The starting design was a nanobody (VHH) directed at TusD, a subunit of a bacterial sulfurtransferase complex. Every structure and binding effect described here was computed, not measured.

Target sequence: MIFSLAVYGAPYSSQASDSAYRFAAAALAGGHSIYRLFFYADGVHNATRLAAPPQDELDLPQRWRTLIQAHKIDSVVCIAAALRRGIINREEAERYERDADNLAPGFEISGLGQLVDAAVHSDRLVTFGD

Starting nanobody: EVQLLESGGGEVQPGGSLRLSCAASGFTVSDYWMSWYRQAPGKQREWVSVILDDGKIDYAESVKGRFTISRDNAKNTLYLQMSSLRAEDTAVYYCAKLELVNRLFVGYWGQGTLVTVKP

A model of the two together, with the target as the first chain:
């Protein structure tokens, strides 16, 4: 089965991102595929390379990066939601004259159309939010 | 019940223009995400454009600058204005209503309207 996931929750403020990660990992282990991960609203916080949880807590953004890279998952962060929340890549940082960028490797910034595209290319598009 | 009826397709020369319409009934167009998709012969259906309930719009890269999505809330109708048409734009164009049902995005589709751009 082909899945796409829409993640609306930040990694530490709700269970939504952890639930999405567990779903994705289980689906891949079960021989299914992930067409796209789409991070929207507060879910864009999963895509920063700067989050530093206490050493003995789950580093969910790092787990996302590891899963994405291991399975070459197409992973998109919504540009409007990301920029509003201070999640930015090099290109947009230059365009908006910011002195830093924090988008983790393996994520792309793009528009909401990538979620709509995932709806036609997936057997299921599952949302995770709270 | 949800119904979507596309119209406005036809044959056109390269560089030409067409306006597609999608008459909606059973729901209010401005309350939902509305999208155009297309399917060329022998290919998968691909996304073209979306307009959100709050009026935000996005386009596929292949049509950006050439196609314009809009809606007329008084007529409950979605439009796609196509210009600078190319042979690769030949496809059946579908109007879609997208909504969230029990945490799943669900699409409702019309029957489509054929656009043929002559070589």
């Amino acid at each position: 089965m082909i899945f796409s996931l829409a993640v609306y929750g930040a990694p530490y403020s709700s269970q939504a991102s952890d639930s999405a990660y567990r779903f994705a990992a289980a689906a891949l282990a079960g021989g299914h595929s992930i067409y796209r991960l789409f991070f929207y609203a507060d879910g864009v916080h999963n895509a920063t390379r700067l989050a530093a949880p206490p050493q003995d807590e789950l580093d969910l953004p790092q787990r996302w990066r590891t899963l994405i890279q291991a399975h070459k998952i197409d992973s998109v962060v919504c540009i409007a939601a990301a920029l509003r929340r201070g999640i930015i890549n090099r290109e947009e940082a230059e365009r908006y004259e910011r002195d830093a960028d924090n988008l983790a490797p393996g994520f792309e910034i793009s528009g909401l159309g990538q979620l709509v595209d995932a709806a036609v290319h997936s057997d299921r598009l599952v949302t995770f939010g709270d | 019940e949800v119904q979507l009826l596309e119209s406005g397709g036809g044959e056109v020369q390269p560089g030409g223009s067409l306006r597609l319409s999608c008459a909606a009934s059973g729901f209010t167009v401005s309350d939902y995400w509305m999208s155009w998709y297309r399917q060329a012969p022998g290919k998968q259906r691909e996304w073209v454009s979306v307009i959100l309930d709050d009026g935000k719009i996005d386009y596929a890269e292949s049509v950006k600058g050439r196609f314009t999505i809009s809606r007329d809330n008084a007529k409950n109708t979605l439009y796609l204005q196509m210009s600078s048409l190319r042979a690769e734009d030949t496809a059946v164009y579908y109007c879609a209503k997208l909504e969230l049902v029990n945490r799943l995005f669900v699409g409702y589709w019309g029957q489509g309207t054929l656009v043929t751009v002559k070589p």

Residues are numbered sequentially along each chain, without an antibody numbering scheme. The nanobody sat against the target helix that includes Leu112 through Val120. Its Trp33, Tyr37, Trp47, Val50 and Leu98 surrounded target Val116, while CDR3 lay along the target strand from Leu125 to Thr127, pairing backbone to backbone. Each variant was built on the best design so far, called the parent, and compared with it.

## Trp33 to Tyr

Trp33 in CDR1, which rested against target Leu112, Leu115 and Val116, was changed to Tyr. The variant was far inferior by the score. No reliable binding pose emerged, possibly because the smaller, more polar ring could not cover this hydrophobic patch as the indole had.

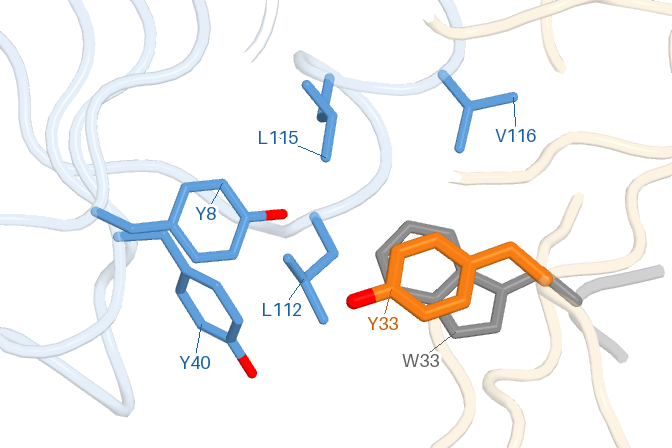
Binder Trp33 (gray) to Tyr (orange), with target Tyr8, Tyr40, Leu112, Leu115 and Val116 in blue. Each close-up shows one of several predicted models, with close polar atoms joined by dashes; the description keeps to bonds found in a majority of the models.

## Asp58 to Met

Met replaced Asp58 in CDR2, which hydrogen-bonded to the backbone of target Leu112 and Gly113. This was expected to reduce affinity sharply, and the nanobody could not be placed with confidence. A carboxylate suits the exposed backbone NH groups at the start of a helix, a role Met probably could not fill.

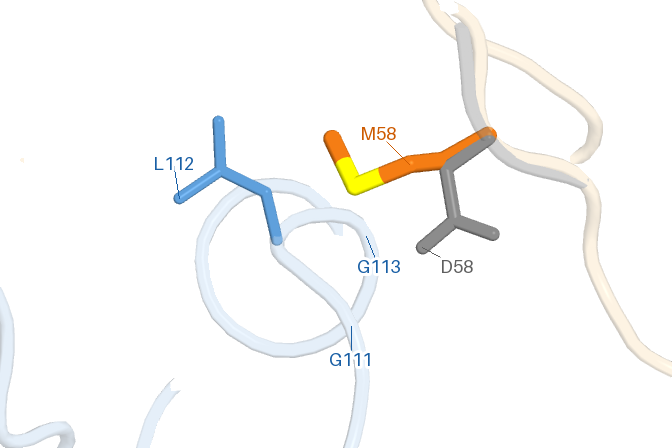
Binder Asp58 to Met, overlaid on the parent's pose beside target Gly111, Leu112 and Gly113.

## Leu100 to Thr

Leu100 in CDR3, which touched target Thr127, became Thr. The variant was far superior by the score and became the parent. Thr100 still touched Thr127, while binder Arg45 left target Val120 and binder Asp58 lost its bond to target Leu112. These contacts did not explain the gain, although a small polar residue may suit this strand edge better than Leu.

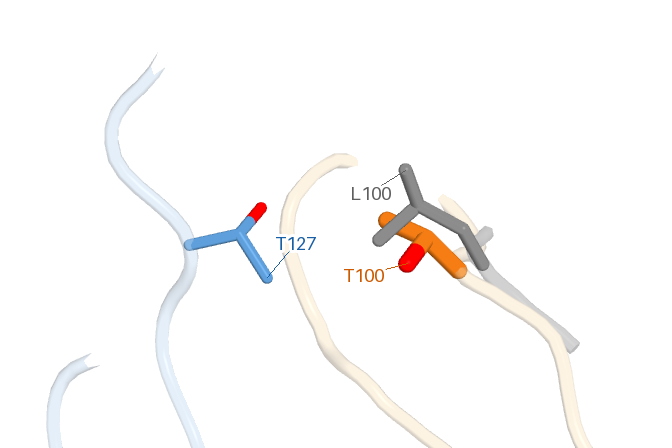
Binder Leu100 to Thr, next to target Thr127.

## Arg103 to Gly, Leu104 to Phe and Phe105 to Arg

Three consecutive CDR3 residues changed together. Arg103 had paired its backbone with target Thr127, Leu104 had contacted target Arg124 and Val126, and Phe105 had lain against target Ala119 and Leu125, with a backbone bond to the latter. The set was expected to reduce affinity.

Phe104 now reached target Leu115, Val116, Ala119 and Leu125 and bonded to Thr127 through its backbone. However, Gly103 only grazed the target, Arg105 made no lasting contact, and binder Trp33 lost Leu115. The loop seemed to have shifted to bury the new ring at the expense of its strand pairing.

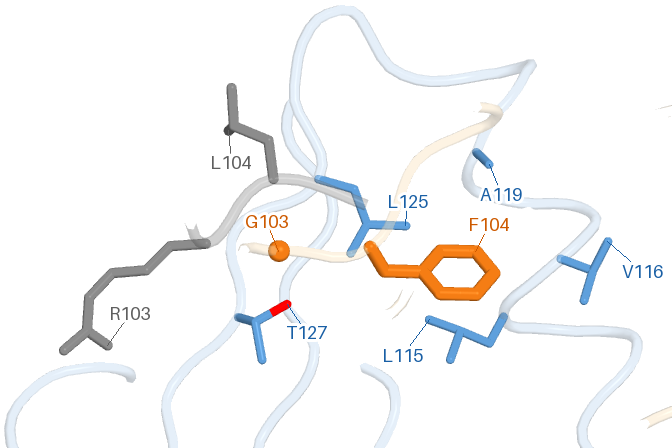
Binder Leu104 to Phe and Arg103 to Gly, with the parent overlaid on the new pose, near target Leu115, Val116, Ala119, Leu125 and Thr127.

## Val50 to Ile

Val50 in CDR2, one of the residues around target Val116, was lengthened to Ile. By the score, the result was inferior to the parent. Ile50 hardly met Val116, and binder Trp47 lost target Asp117, although binder Phe105 gained contact with Val116. The extra carbon may have disturbed an already snug fit.

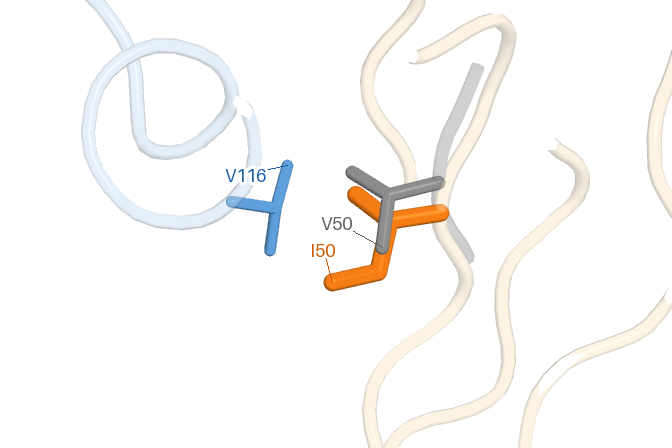
Binder Val50 to Ile, beside target Val116.

## Asp58 to Tyr

In this parent, binder Asp58 bonded to the backbone of target Gly113. Substituting Tyr was expected to reduce affinity greatly. The prediction gave no dependable pose, which suggested that a bulky ring was a poor replacement for the short hydrogen-bond acceptor.

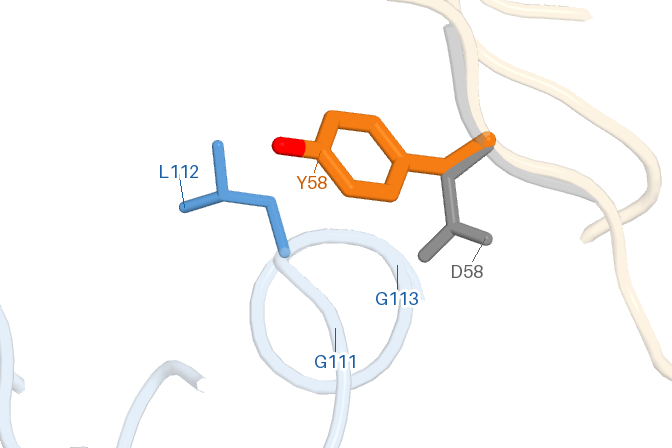
Binder Asp58 to Tyr, superimposed on the parent's pose with target Gly111, Leu112 and Gly113.

## Thr100 to Ala

Binder Thr100, in contact with target Thr127, was trimmed to Ala. The score ranked this variant far inferior, and its placement was uncertain. Since both the larger Leu and the smaller Ala fared much worse than Thr, its intermediate size, branching or hydroxyl probably mattered.

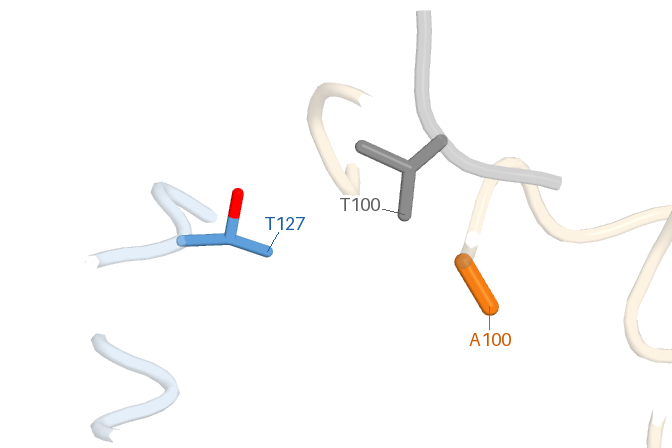
Binder Thr100 to Ala, alongside target Thr127.

## Arg103 to Lys

Lys replaced binder Arg103, whose backbone hydrogen-bonded to target Thr127. Predicted affinity was essentially unchanged, so the parent was kept. Lys103 made the same bonds, which likely explained the tolerance, as they involved only its main chain. Binder Arg45 regained target Val120, and binder Asp58 its bond to target Leu112, without evident benefit.

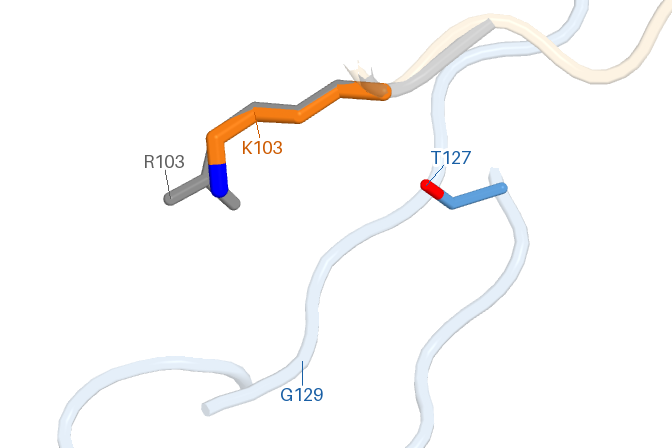
Binder Arg103 to Lys, with target Thr127 and Gly129.

## Thr100 to Ile, Arg103 to Ser and Phe105 to Leu

This variant altered binder Thr100 and Arg103, both on target Thr127, and binder Phe105, on target Ala119 and Leu125. It was far inferior by the score and yielded no trustworthy pose. Losing the hydroxyl at 100 or the ring at 105 could have unsettled CDR3, but the three effects could not be separated.

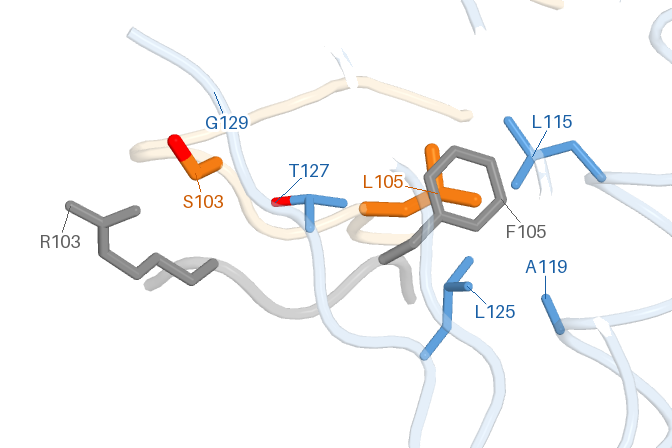
Binder Phe105 to Leu and Arg103 to Ser, with target Leu115, Ala119, Leu125, Thr127 and Gly129.

## Trp33 to Val, Ser35 to Met and Asp58 to Leu

These three binder residues faced the target helix: Trp33 covered Leu112, Leu115 and Val116, Ser35 brushed Val116, and Asp58 bonded to Gly113. Replacing them together was expected to reduce affinity severely. No convincing complex was predicted, in line with the single substitutions at 33 and 58, and the effect of Met35 remained unknown.

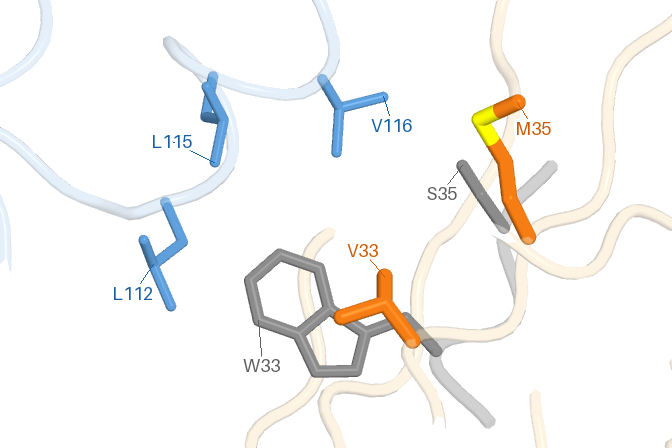
Binder Trp33 to Val and Ser35 to Met, with target Leu112, Leu115 and Val116.

## Lys56 to Asp, Arg103 to Gln and Gly107 to Ile

Of the residues changed here, Lys56 in CDR2 and Gly107 in CDR3 had no persistent target contact, while binder Arg103 paired with target Thr127. The combination was expected to enhance affinity, and all three substitutions were carried forward.

Ile107 reached target Ala119, and Gln103 kept the pairing while adding a bond to the Thr127 backbone. Asp56 stayed out of the interface, and binder Leu104 lost target Val126. The added hydrophobic contact and hydrogen bond were both plausible contributors, though neither was tested alone.

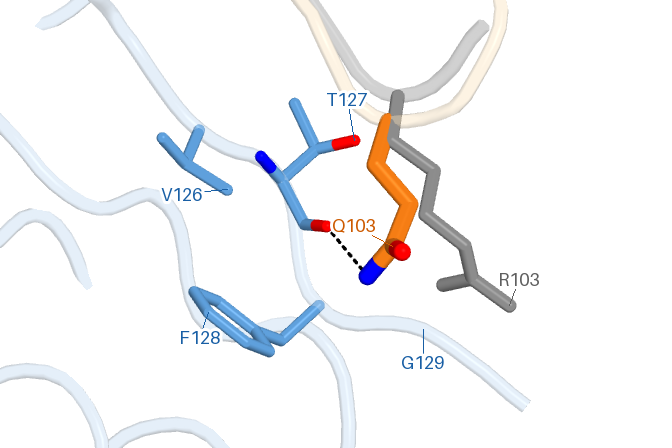
Binder Arg103 to Gln, with target Val126, Thr127, Phe128 and Gly129.

## Asp58 to Tyr on the updated parent

Binder Asp58, now bonded to the backbone of both target Leu112 and Gly113, was again changed to Tyr. The variant was inferior by the score, though by a smaller margin than before. Tyr58 leaned on Leu112 but made neither hydrogen bond, and binder Trp47 and Val50 lost target Asp117 and Val116, respectively. Ring packing apparently did not compensate for the polar anchor.

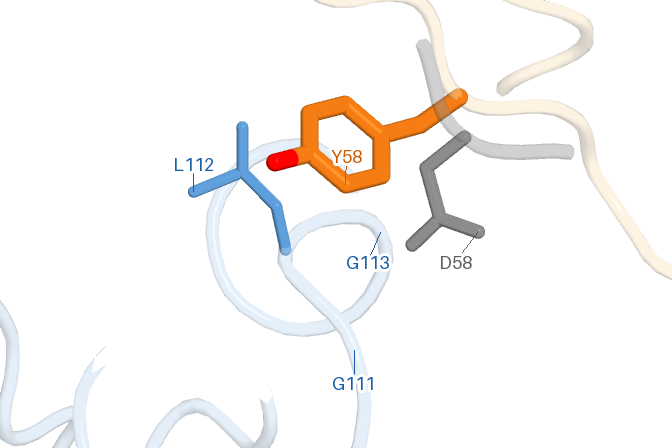
Binder Asp58 to Tyr, near target Gly111, Leu112 and Gly113.

## Asp58 to Gln, Leu98 to Tyr and Gln103 to Thr

Before these substitutions, binder Asp58 held the target backbone at Leu112 and Gly113, Leu98 touched target Val116, and Gln103 bonded to target Thr127. A large reduction in affinity was expected, and the pose could not be established. Losing Asp58 was a likely factor, although crowding by Tyr98 or the change at 103 could also have contributed.

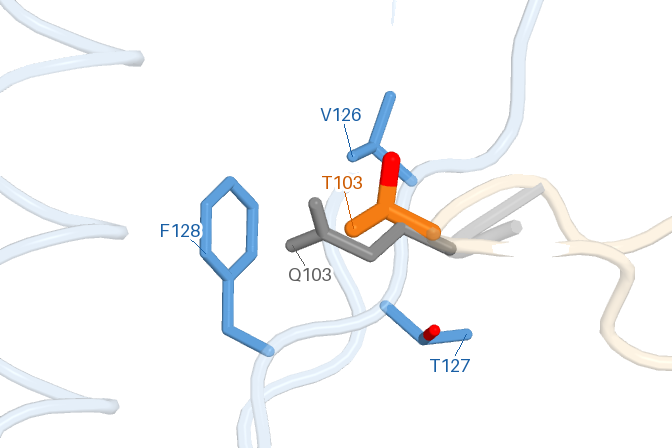
Binder Gln103 to Thr, with target Val126, Thr127 and Phe128.

## Leu52 to Asn

Leu52 in CDR2, which lay against target Leu112, was exchanged for Asn. This variant was superior by the score and replaced the parent. Asn52 retained the contact and added a hydrogen bond to target Tyr40. Binder Val50 also gained target Leu112, and binder Asp58 settled against target Gly111 and Leu112. The amide probably suited the polar rim of the hydrophobic patch and let CDR2 sit closer.

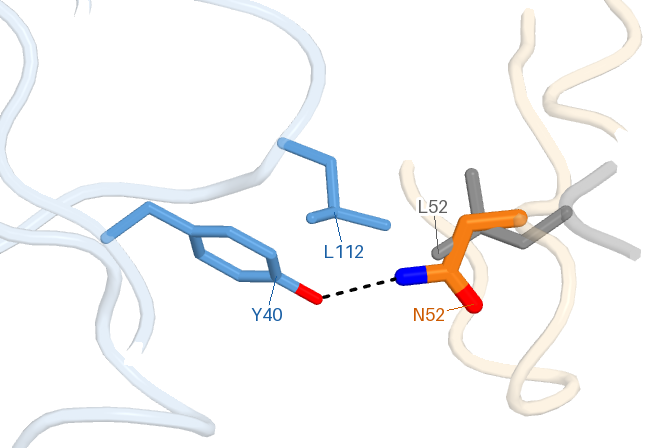
Binder Leu52 to Asn, with target Tyr40 and Leu112.

## Gln103 to Asn

Binder Gln103, bonded to target Thr127 through both backbone and side chain, was shortened to Asn. The two designs were comparable by the score, and the parent stayed. Asn103 kept the main-chain bonds but lost the additional one, while binder Leu104 regained target Val126. The side-chain bond therefore appeared dispensable, or was offset by the recovered packing.

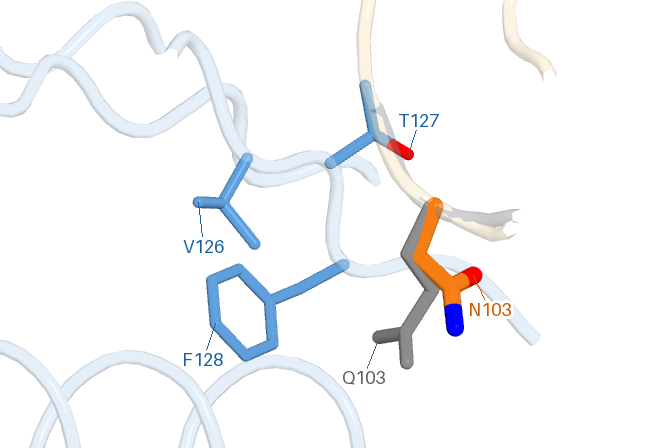
Binder Gln103 to Asn, beside target Val126, Thr127 and Phe128.

## The best design and what the target favored

The best design carried Leu52 to Asn, Lys56 to Asp, Leu100 to Thr, Arg103 to Gln and Gly107 to Ile. It was far superior to the start by the score, and its interface was predicted with confidence.

Final nanobody: EVQLLESGGGEVQPGGSLRLSCAASGFTVSDYWMSWYRQAPGKQREWVSVINDDGDIDYAESVKGRFTISRDNAKNTLYLQMSSLRAEDTAVYYCAKLETVNQLFVIYWGQGTLVTVKP

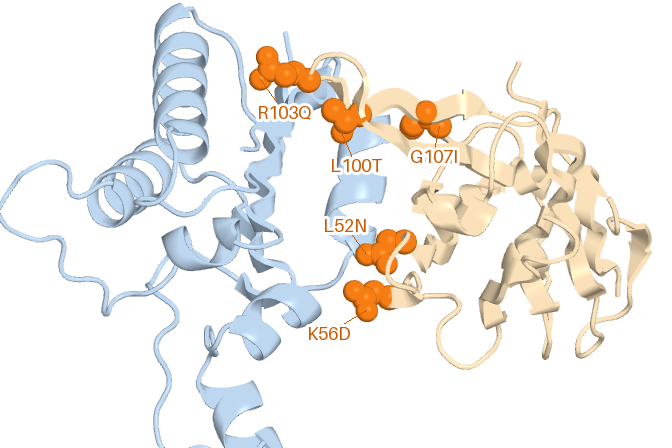
The whole final complex, with TusD in pale blue, the nanobody in pale orange and side chains that differ from the start as orange spheres.

The predictions favored a closely fitted hydrophobic surface over target Leu112, Leu115, Val116 and Val120, supplied by binder Trp33, Tyr37, Trp47, Val50 and Trp109. Large Trp was preferred to Tyr at 33, and compact Val to Ile at 50. At the rim, short polar side chains did best: binder Asp58 against the backbone at the start of the target helix, and Asn52 against target Tyr40.

Along the target strand, the predictions favored a CDR3 that kept Thr at 100 and paired its backbone at 103 and 105 with target Thr127 and Leu125. Binder position 103 accepted Arg, Lys, Gln or Asn. Keeping Phe105 and adding Ile107 near target Ala119 also looked favorable, though the evidence came only from combined substitutions. The changes to avoid were replacing Asp58, shrinking Trp33, enlarging Val50, putting a nonpolar residue at 100 and disrupting the strand pairing.